Mutations in a minibinder against an HTH merR-type domain-containing protein

The target is an HTH merR-type domain-containing protein from Actinomycetes.

Target sequence: MKSSTLSVGEVAERFGLATHVLRHWESVGLLKPARAGDRRRYDDNDVYRIAIILRAKEAGLSLDGIREMFQKPREREAILKEHKRELERRIAAAQASLAIVDCALGCEHDDFTQCAHFREAVARAG

Starting binder sequence: SEPMINILREYYEDAKEEGDPEKFRKMQIDLLEYMRKEGYSEEERQEVIEEGMELMKELMKALQ

This is the structural model for those sequences.
């Protein structure tokens, strides 16, 4: 296949997205596909940009944050550093939760709230 | 919100061009679920529901 552009339906199918996702990203300034009449045409750069947006969303970045990184390259490092700190906080919270669950699973008490290990884990997580 | 209403209207035009009102219904449902996941308020989703009902009436009339 030598086609250099895809329709919105073809791109959506390739990425497992509904077409409204791509249209929404366009409306918020993340994508700017070419137009052939009323129809959107996505080239290789558009497809690459969609892949980047999906990865950034997997990392938990907001659409506004992603747009700012595209539009303001000089601010990219600051945006990413703040997001890294946010991710670090979420990791710490998840580890604390896991420790509580592990303690409860290891407790032989009928009422795990009476377990000294569990009480310490809850206090440390607070 | 205006961007979501515009997207809904594009779905209406797609479904009208294809002559497929069930496609519009499915697209509207998927759009509302997307809005919920993206954190749109119940009021904002209700606006899309109300516009979708009007557009469905127009679609059925246009396809008769």
């Amino acid at each position: 296949m030598k086609s250099s552009t895809l329709s919105v339906g073809e791109v959506a199918e390739r990425f497992g997205l509904a077409t409204h996702v791509l249209r929404h990203w366009e409306s918020v300034g993340l994508l700017k596909p070419a137009r052939a009449g009323d129809r959107r045409r996505y080239d290789d750069n558009d497809v690459y940009r969609i892949a980047i947006i999906l990865r950034a969303k997997e990392a938990g970045l907001s659409l506004d944050g992603i747009r700012e990184m595209f539009q303001k390259p000089r601010e990219r490092e600051a945006i990413l550093k703040e997001h890294k700190r946010e991710l670090e906080r979420r990791i710490a919270a998840a580890q604390a939760s896991l420790a509580i669950v592990d303690c409860a699973l290891g407790c032989e008490h009928d009422d795990f709230t009476q377990c000294a290990h569990f009480r310490e884990a809850v206090a440390r997580a607070g | 919100s205006e961007p979501m209403i515009n997207i809904l209207r594009e779905y209406y035009e797609d479904a009208k061009e294809e002559g497929d009102p069930e496609k519009f219904r499915k697209m509207q449902i998927d759009l509302l679920e997307y809005m919920r996941k993206e954190g749109y308020s119940e009021e904002e989703r209700q606006e899309v529901i109300e516009e979708g009902m009007e557009l469905m009436k127009e679609l059925m009339k246009a396809l008769q």

Every structure and every effect on binding described here comes from computation, and none is measured in an experiment.

Step 1. Is the variant with arginine in place of the binder's Tyr11 a poorer binder than the starting design? Prediction: Yes, a far poorer binder. Tyr11, on the first helix, lies against target His20 and hydrogen bonds to that residue, its backbone and target Thr19. With arginine, no reliable binding position emerges, which suggests that a flexible, charged chain cannot stand in for the ring and its hydroxyl. The starting design remains the current lead.

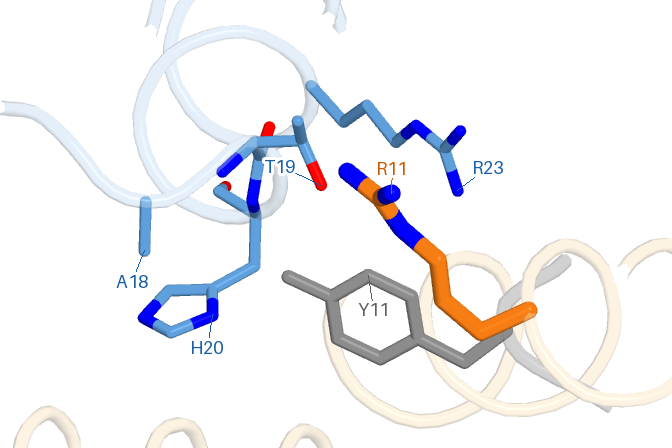
Arginine (orange) in place of Tyr11 (gray), overlaid on the earlier pose, with target Ala18, Thr19, His20 and Arg23 in blue. Throughout, dashed lines are the polar contacts of just the one model drawn; a bond that most other predictions lack is treated as absent in the text.

Step 2. Is the interaction with the target likely to be reinforced by isoleucine in place of the binder's Tyr34? Prediction: No, likely undermined severely. From the second helix, Tyr34 rests against target His20, Val21 and His24 and hydrogen bonds to His24. Isoleucine offers neither a broad ring nor a polar tip, which may be why the variant's placement is uncertain. Tyr34 stays.

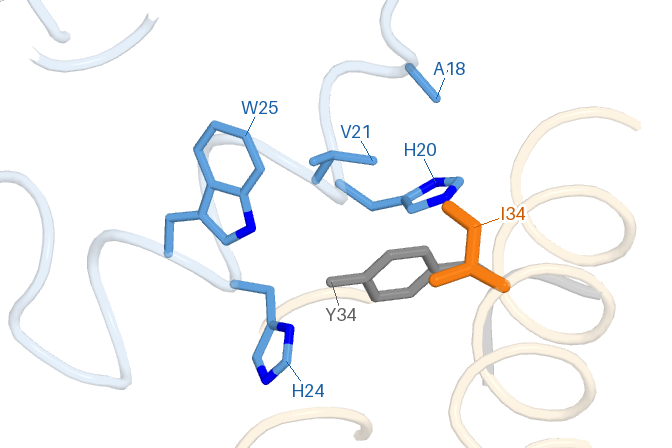
Isoleucine in place of Tyr34, overlaid on the earlier pose, near target His20, Val21, His24 and Trp25.

Step 3. Might the variant with alanine in place of the binder's Leu31 be expected to bind the target more poorly? Prediction: Yes, poorer binding is expected. Leu31, on the second helix, joins the binder's Ile7, Tyr11 and Tyr34 around target His20. Trimming it to a methyl group probably leaves a gap beside the histidine, though the modelled complex is too uncertain to show this. Leucine is retained.

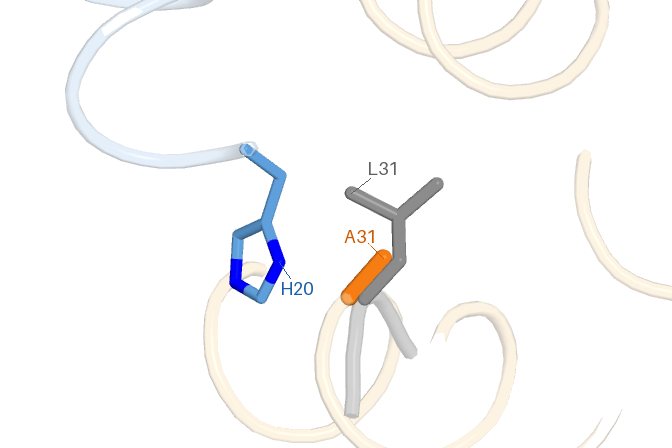
Alanine in place of Leu31, beside target His20.

Step 4. Does the variant with phenylalanine in place of the binder's Ile7 bind the target more tightly than the current lead does? Prediction: No, much less tightly. Ile7, on the first helix, nestles among target His20, Arg23 and His24. Phenylalanine is also hydrophobic, yet gives no dependable bound arrangement, so the size and shape of the side chain seem to matter here. The mutation is dropped.

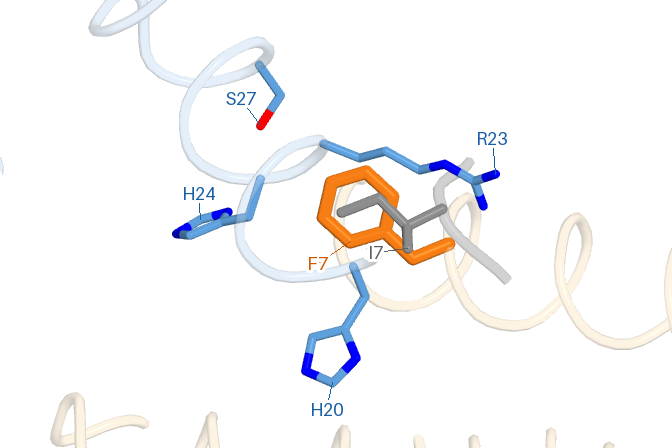
Phenylalanine in place of Ile7, with target His20, Arg23, His24 and Ser27.

Step 5. Is the variant with histidine in place of the binder's Tyr34 a poorer binder than the current lead? Prediction: Yes, a much poorer one. Histidine is aromatic and can form hydrogen bonds, but the variant cannot be placed with confidence. Its smaller, more polar ring may be unable to cover target His20 and Val21 while also reaching His24, as tyrosine does. The current lead is unchanged.

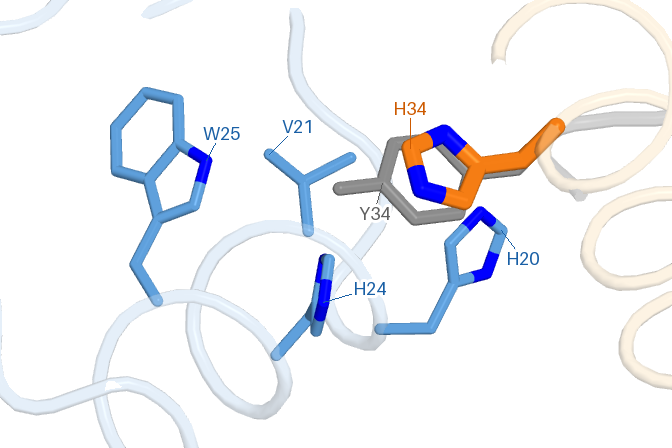
Histidine in place of Tyr34, overlaid on the earlier pose, with target His20, Val21, His24 and Trp25.

Step 6. Is the interaction likely to be reinforced by glutamate in place of the binder's Tyr40? Prediction: No, likely left about as it is. Tyr40 sits in a loop and hydrogen bonds to target His24, whereas glutamate makes no lasting contact with the target. That hydrogen bond therefore appears to add little overall. With no clear gain, the mutation is not carried forward.

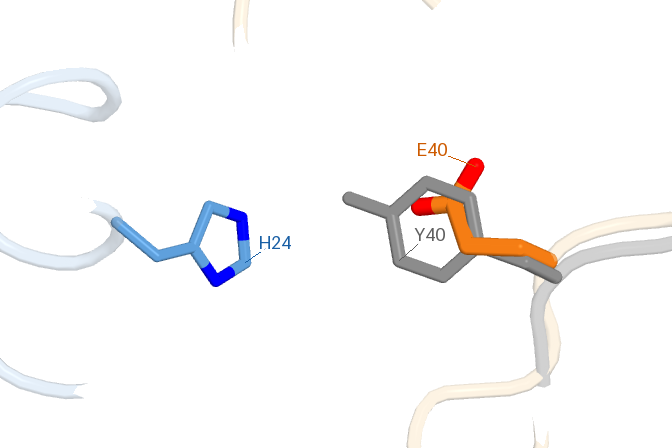
Glutamate in place of Tyr40, near target His24.

Step 7. Might the variant with glutamate in place of the binder's Asp14 be expected to bind more poorly? Prediction: No; it should bind better. Both acids form a salt bridge from the first helix to target Arg23, but glutamate's extra methylene group may let the charges meet with less strain. Elsewhere, the binder's Pro3 gains a contact with target Ser27, which could also contribute. This variant becomes the current lead.

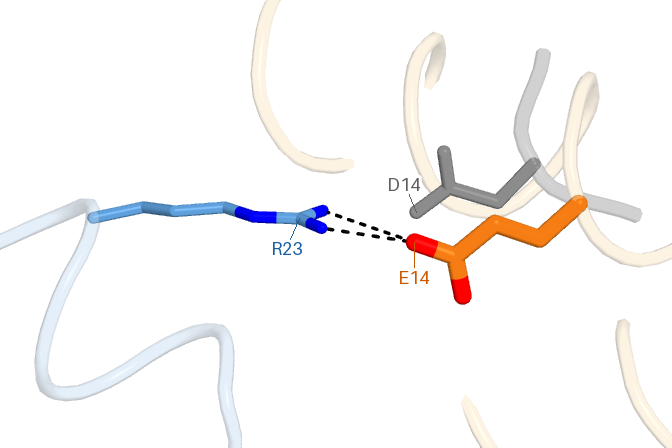
Glutamate in place of Asp14, beside target Arg23.

Step 8. Does the variant with tyrosine in place of the binder's Ile7 bind more tightly than the current lead does? Prediction: No, far less tightly. Isoleucine's fit against target His20, Arg23 and His24 gives way to a poorly defined complex. As with phenylalanine, the ring is probably too bulky for the space, and adding a hydroxyl brings no rescue. Ile7 stays.

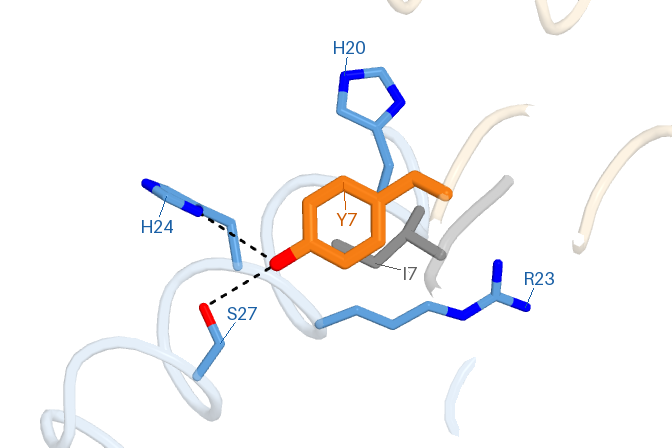
Tyrosine in place of Ile7, with target His20, Arg23, His24 and Ser27.

Step 9. Is the variant with glutamate in place of the binder's Ile7 a poorer binder than the current lead? Prediction: Yes, poorer by a wide margin. An acid could in principle pair with target Arg23, but no trustworthy binding position is found. The likely cost is exchanging isoleucine's nonpolar packing between target His20 and His24 for a charge that prefers water. The mutation is set aside.

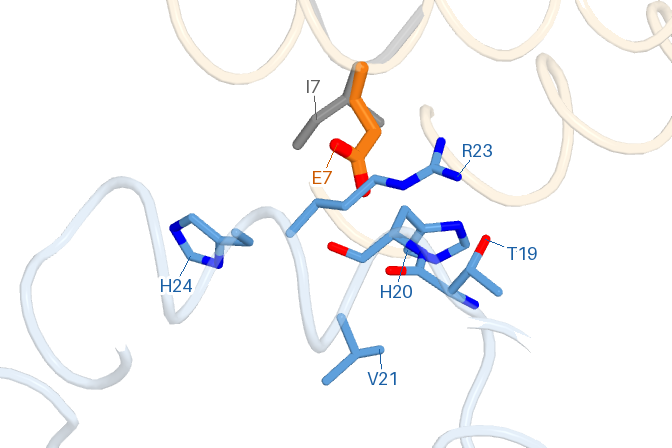
Glutamate in place of Ile7, overlaid on the earlier pose, near target Thr19, His20, Arg23 and His24.

Step 10. Is the interaction likely to be reinforced by leucine in place of the binder's Asp30? Prediction: No, likely undermined greatly. Asp30, on the second helix, only grazes target His20, yet with leucine the binder's placement becomes unreliable. So faint a contact does not explain the loss, although the negative charge may suit a target surface bearing histidines and arginines. Aspartate is kept.

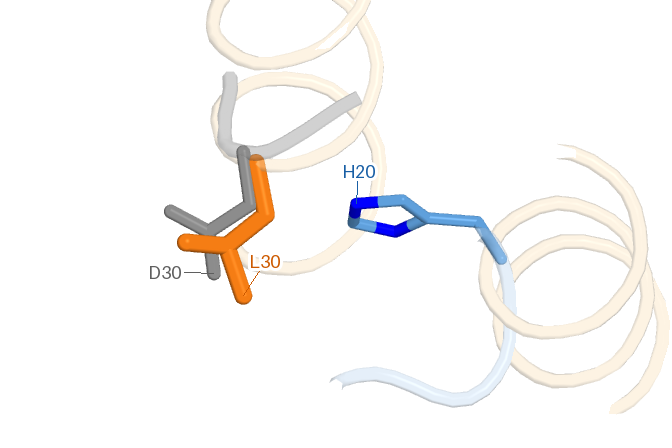
Leucine in place of Asp30, overlaid on the earlier pose, near target His20.

Step 11. Might the variant with phenylalanine in place of the binder's Tyr40 be expected to bind more poorly? Prediction: No; better binding is expected. In the current lead, Tyr40 both leans on target His24 and hydrogen bonds to it. Phenylalanine keeps the ring contact without the hydroxyl, whose bond may not repay the cost of shedding water. That reading agrees with glutamate's neutral result here. The variant, carrying Glu14 and Phe40, becomes the current lead.

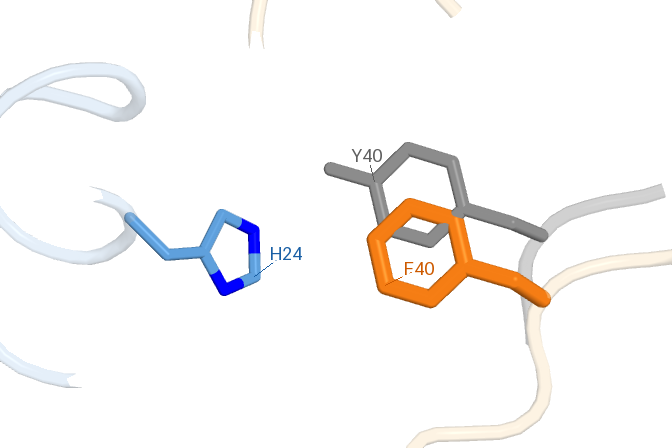
Phenylalanine in place of Tyr40, beside target His24.

Step 12. Does the variant with phenylalanine in place of the binder's Tyr11 bind more tightly than the current lead does? Prediction: No, less tightly. The ring still meets target His20 and now touches Arg23, but the hydrogen bonds to target Thr19 and His20 disappear. Packing is also lost between binder Ile7 and target His20, and between binder Glu10 and target Arg23. Unlike the hydroxyl at position 40, this one seems to help seat the first helix. Tyr11 stays.

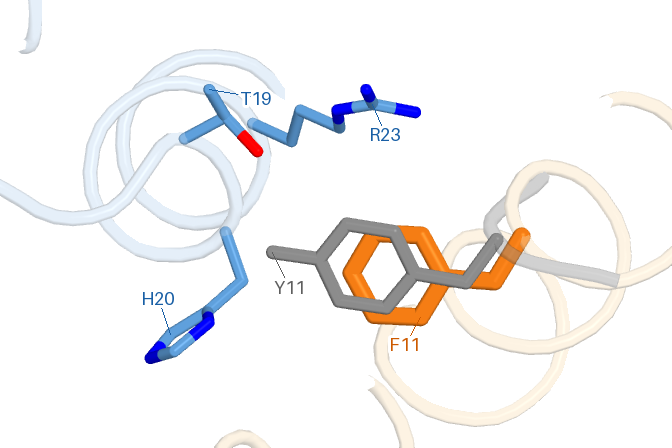
Phenylalanine in place of Tyr11, with target Thr19, His20 and Arg23.

Step 13. Is the variant with arginine in place of the binder's Tyr34 a poorer binder than the current lead? Prediction: Yes, a far poorer binder. Arginine has length and hydrogen bond donors, but yields no convincing complex. It probably cannot reproduce tyrosine's rigid face against target His20, Val21 and His24, and its charge may be unwelcome there. The mutation is dropped.

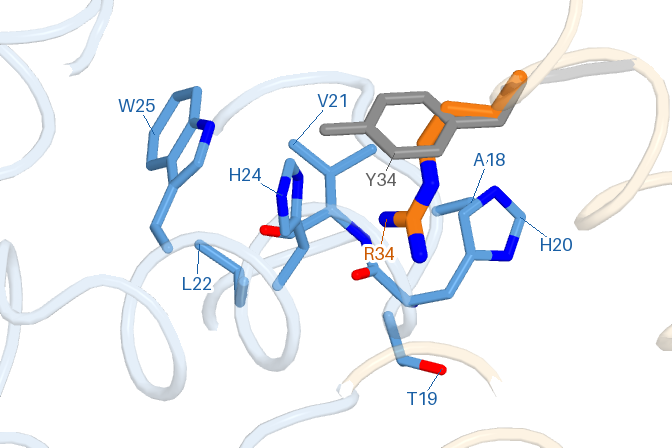
Arginine in place of Tyr34, overlaid on the earlier pose, near target His20, Val21, His24 and Trp25.

Step 14. Is the interaction likely to be reinforced by methionine in place of the binder's Tyr34? Prediction: No, likely weakened a great deal. Methionine is hydrophobic and adaptable, but has no ring and no hydroxyl to offer target His24, and the binding position is again unresolved. Together, the replacements suggest that this site needs tyrosine's combination of shape, reach and hydrogen bonding. Tyrosine is retained.

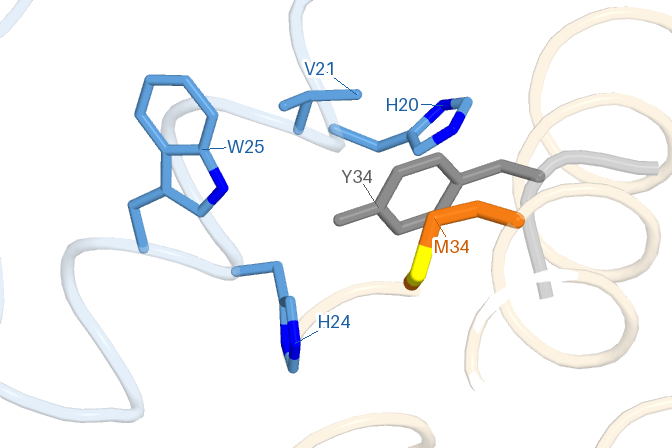
Methionine in place of Tyr34, with target His20, Val21, His24 and Trp25.

Step 15. Might the variant with tyrosine in place of the binder's Asp30 be expected to bind more poorly? Prediction: Yes, much poorer binding is expected. Aspartate's glancing contact with target His20 again says little about why, and the variant has no reliable placement to inspect. Leucine and tyrosine both add bulk and remove a charge, so either change could be responsible. Asp30 stays.

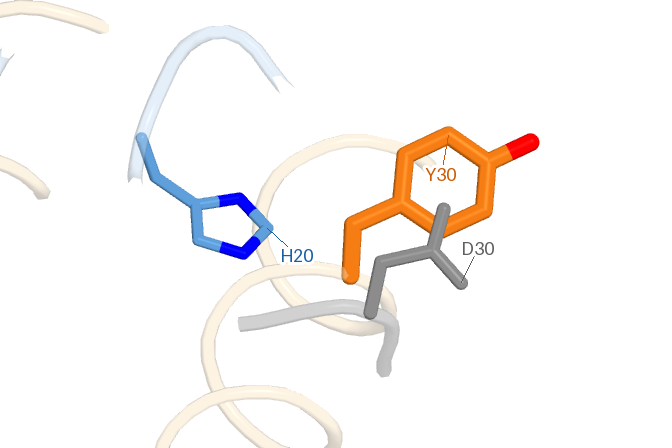
Tyrosine in place of Asp30, near target His20.

Step 16. Does the variant with asparagine in place of the binder's Met27 bind more tightly than the current lead does? Prediction: Yes, more tightly. Neither residue at this position on the second helix touches the target consistently, so the contacts do not account for the gain. The smaller, polar side chain may act indirectly through the binder's own structure. Asn27 joins Glu14 and Phe40 in the current lead.

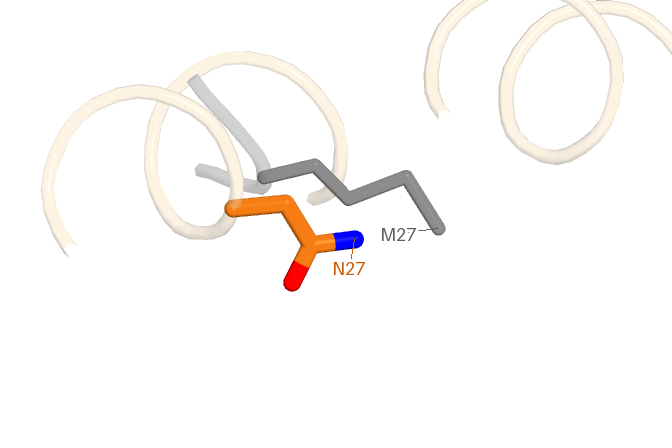
Asparagine in place of Met27, with no target residue close enough to be drawn.

Step 17. With Asn27 and Phe40 now present, is the variant with glutamate in place of the binder's Ile7 a poorer binder than the current lead? Prediction: Yes, once more far poorer. This time Glu7 lies against target Thr19, His20 and Arg23, with a hydrogen bond to Thr19 and a salt bridge to Arg23. Binder Met4 gains packing with target Arg23, and binder Glu38 with target His24. However, position 7 no longer touches His24, and binder Glu14 loses its salt bridge to Arg23. The new acid appears to compete for that arginine while giving up nonpolar packing. The mutation is not kept.

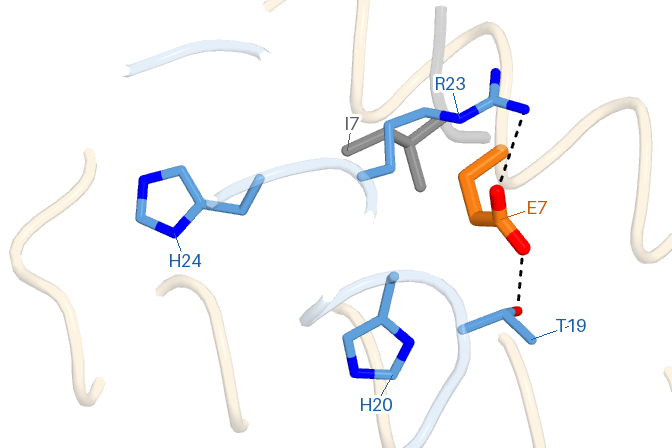
Glutamate in place of Ile7, with target Thr19, His20, Arg23 and His24.

Step 18. Is the interaction likely to be reinforced by glutamate in place of the binder's Pro3? Prediction: No, likely undermined. Both residues rest against target Ser27, so the contacts leave the difference unexplained. Proline's rigid ring may steady the start of the first helix, or may suit this spot better than a mobile, charged chain. Pro3 stays.

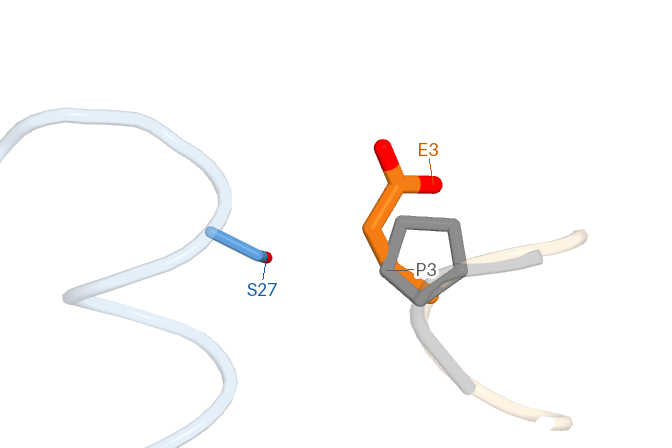
Glutamate in place of Pro3, beside target Ser27.

Step 19. Might the variant with valine in place of the binder's Glu54 be expected to bind more poorly? Prediction: No; binding should be similar. Position 54 is on the third helix, and neither side chain makes a persistent contact with the target. That is probably why exchanging an acid for a small hydrophobic residue matters so little. The current lead keeps Glu54.

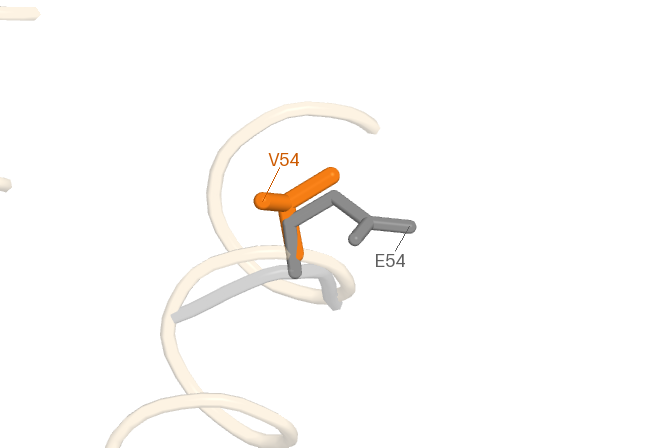
Valine in place of Glu54, with no target residue near enough to be shown.

The best design overall is the one from step 16, with glutamate in place of Asp14, asparagine in place of Met27 and phenylalanine in place of Tyr40. It is predicted to bind far better than the starting design, and its interface is modelled with confidence.

Final binder sequence: SEPMINILREYYEEAKEEGDPEKFRKNQIDLLEYMRKEGFSEEERQEVIEEGMELMKELMKALQ

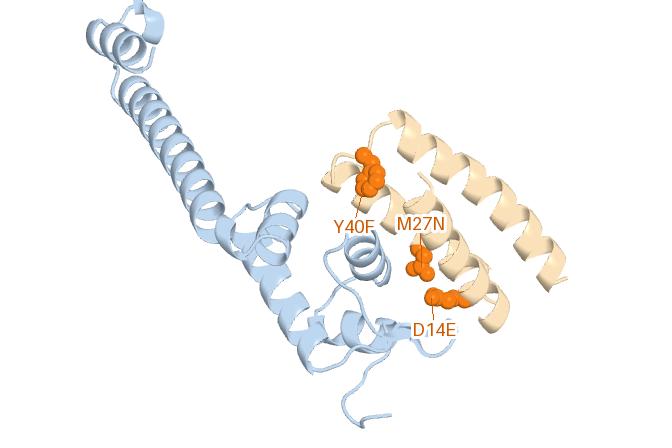
The whole final complex, with the target in pale blue, the binder in pale orange and the side chains that differ from the start as orange spheres.

The predictions favor a binder that closely surrounds the target's helical His20, Arg23 and His24. At the center, they favor compact, hydrophobic Ile7 against all three, Leu31 against His20, and two binder tyrosines. Tyr11 hydrogen bonds to target Thr19 and His20, while Tyr34 covers target His20, Val21 and His24 and hydrogen bonds to the last of these.

Around that center, the modelled interface pairs binder acids with target bases: Glu10 with Arg23 and Arg40, Glu14 with Arg23, and Glu38 with Lys57. Of these binder positions only 14 is varied, and there glutamate is favored over the shorter aspartate. Binder Met4, also untested, lies against target His24. The predictions further favor phenylalanine at binder position 40 beside the same histidine, proline at 3 beside target Ser27 and, for reasons the contacts do not reveal, asparagine at 27 and aspartate at 30.

On the binder, the predictions argue against an aromatic ring or an acid at position 7, replacing Tyr11 or Tyr34, shrinking Leu31 to alanine, putting glutamate at 3, and placing a bulky, uncharged residue at 30. They favor keeping the close fit around the target's histidines over adding polar contacts that disturb it.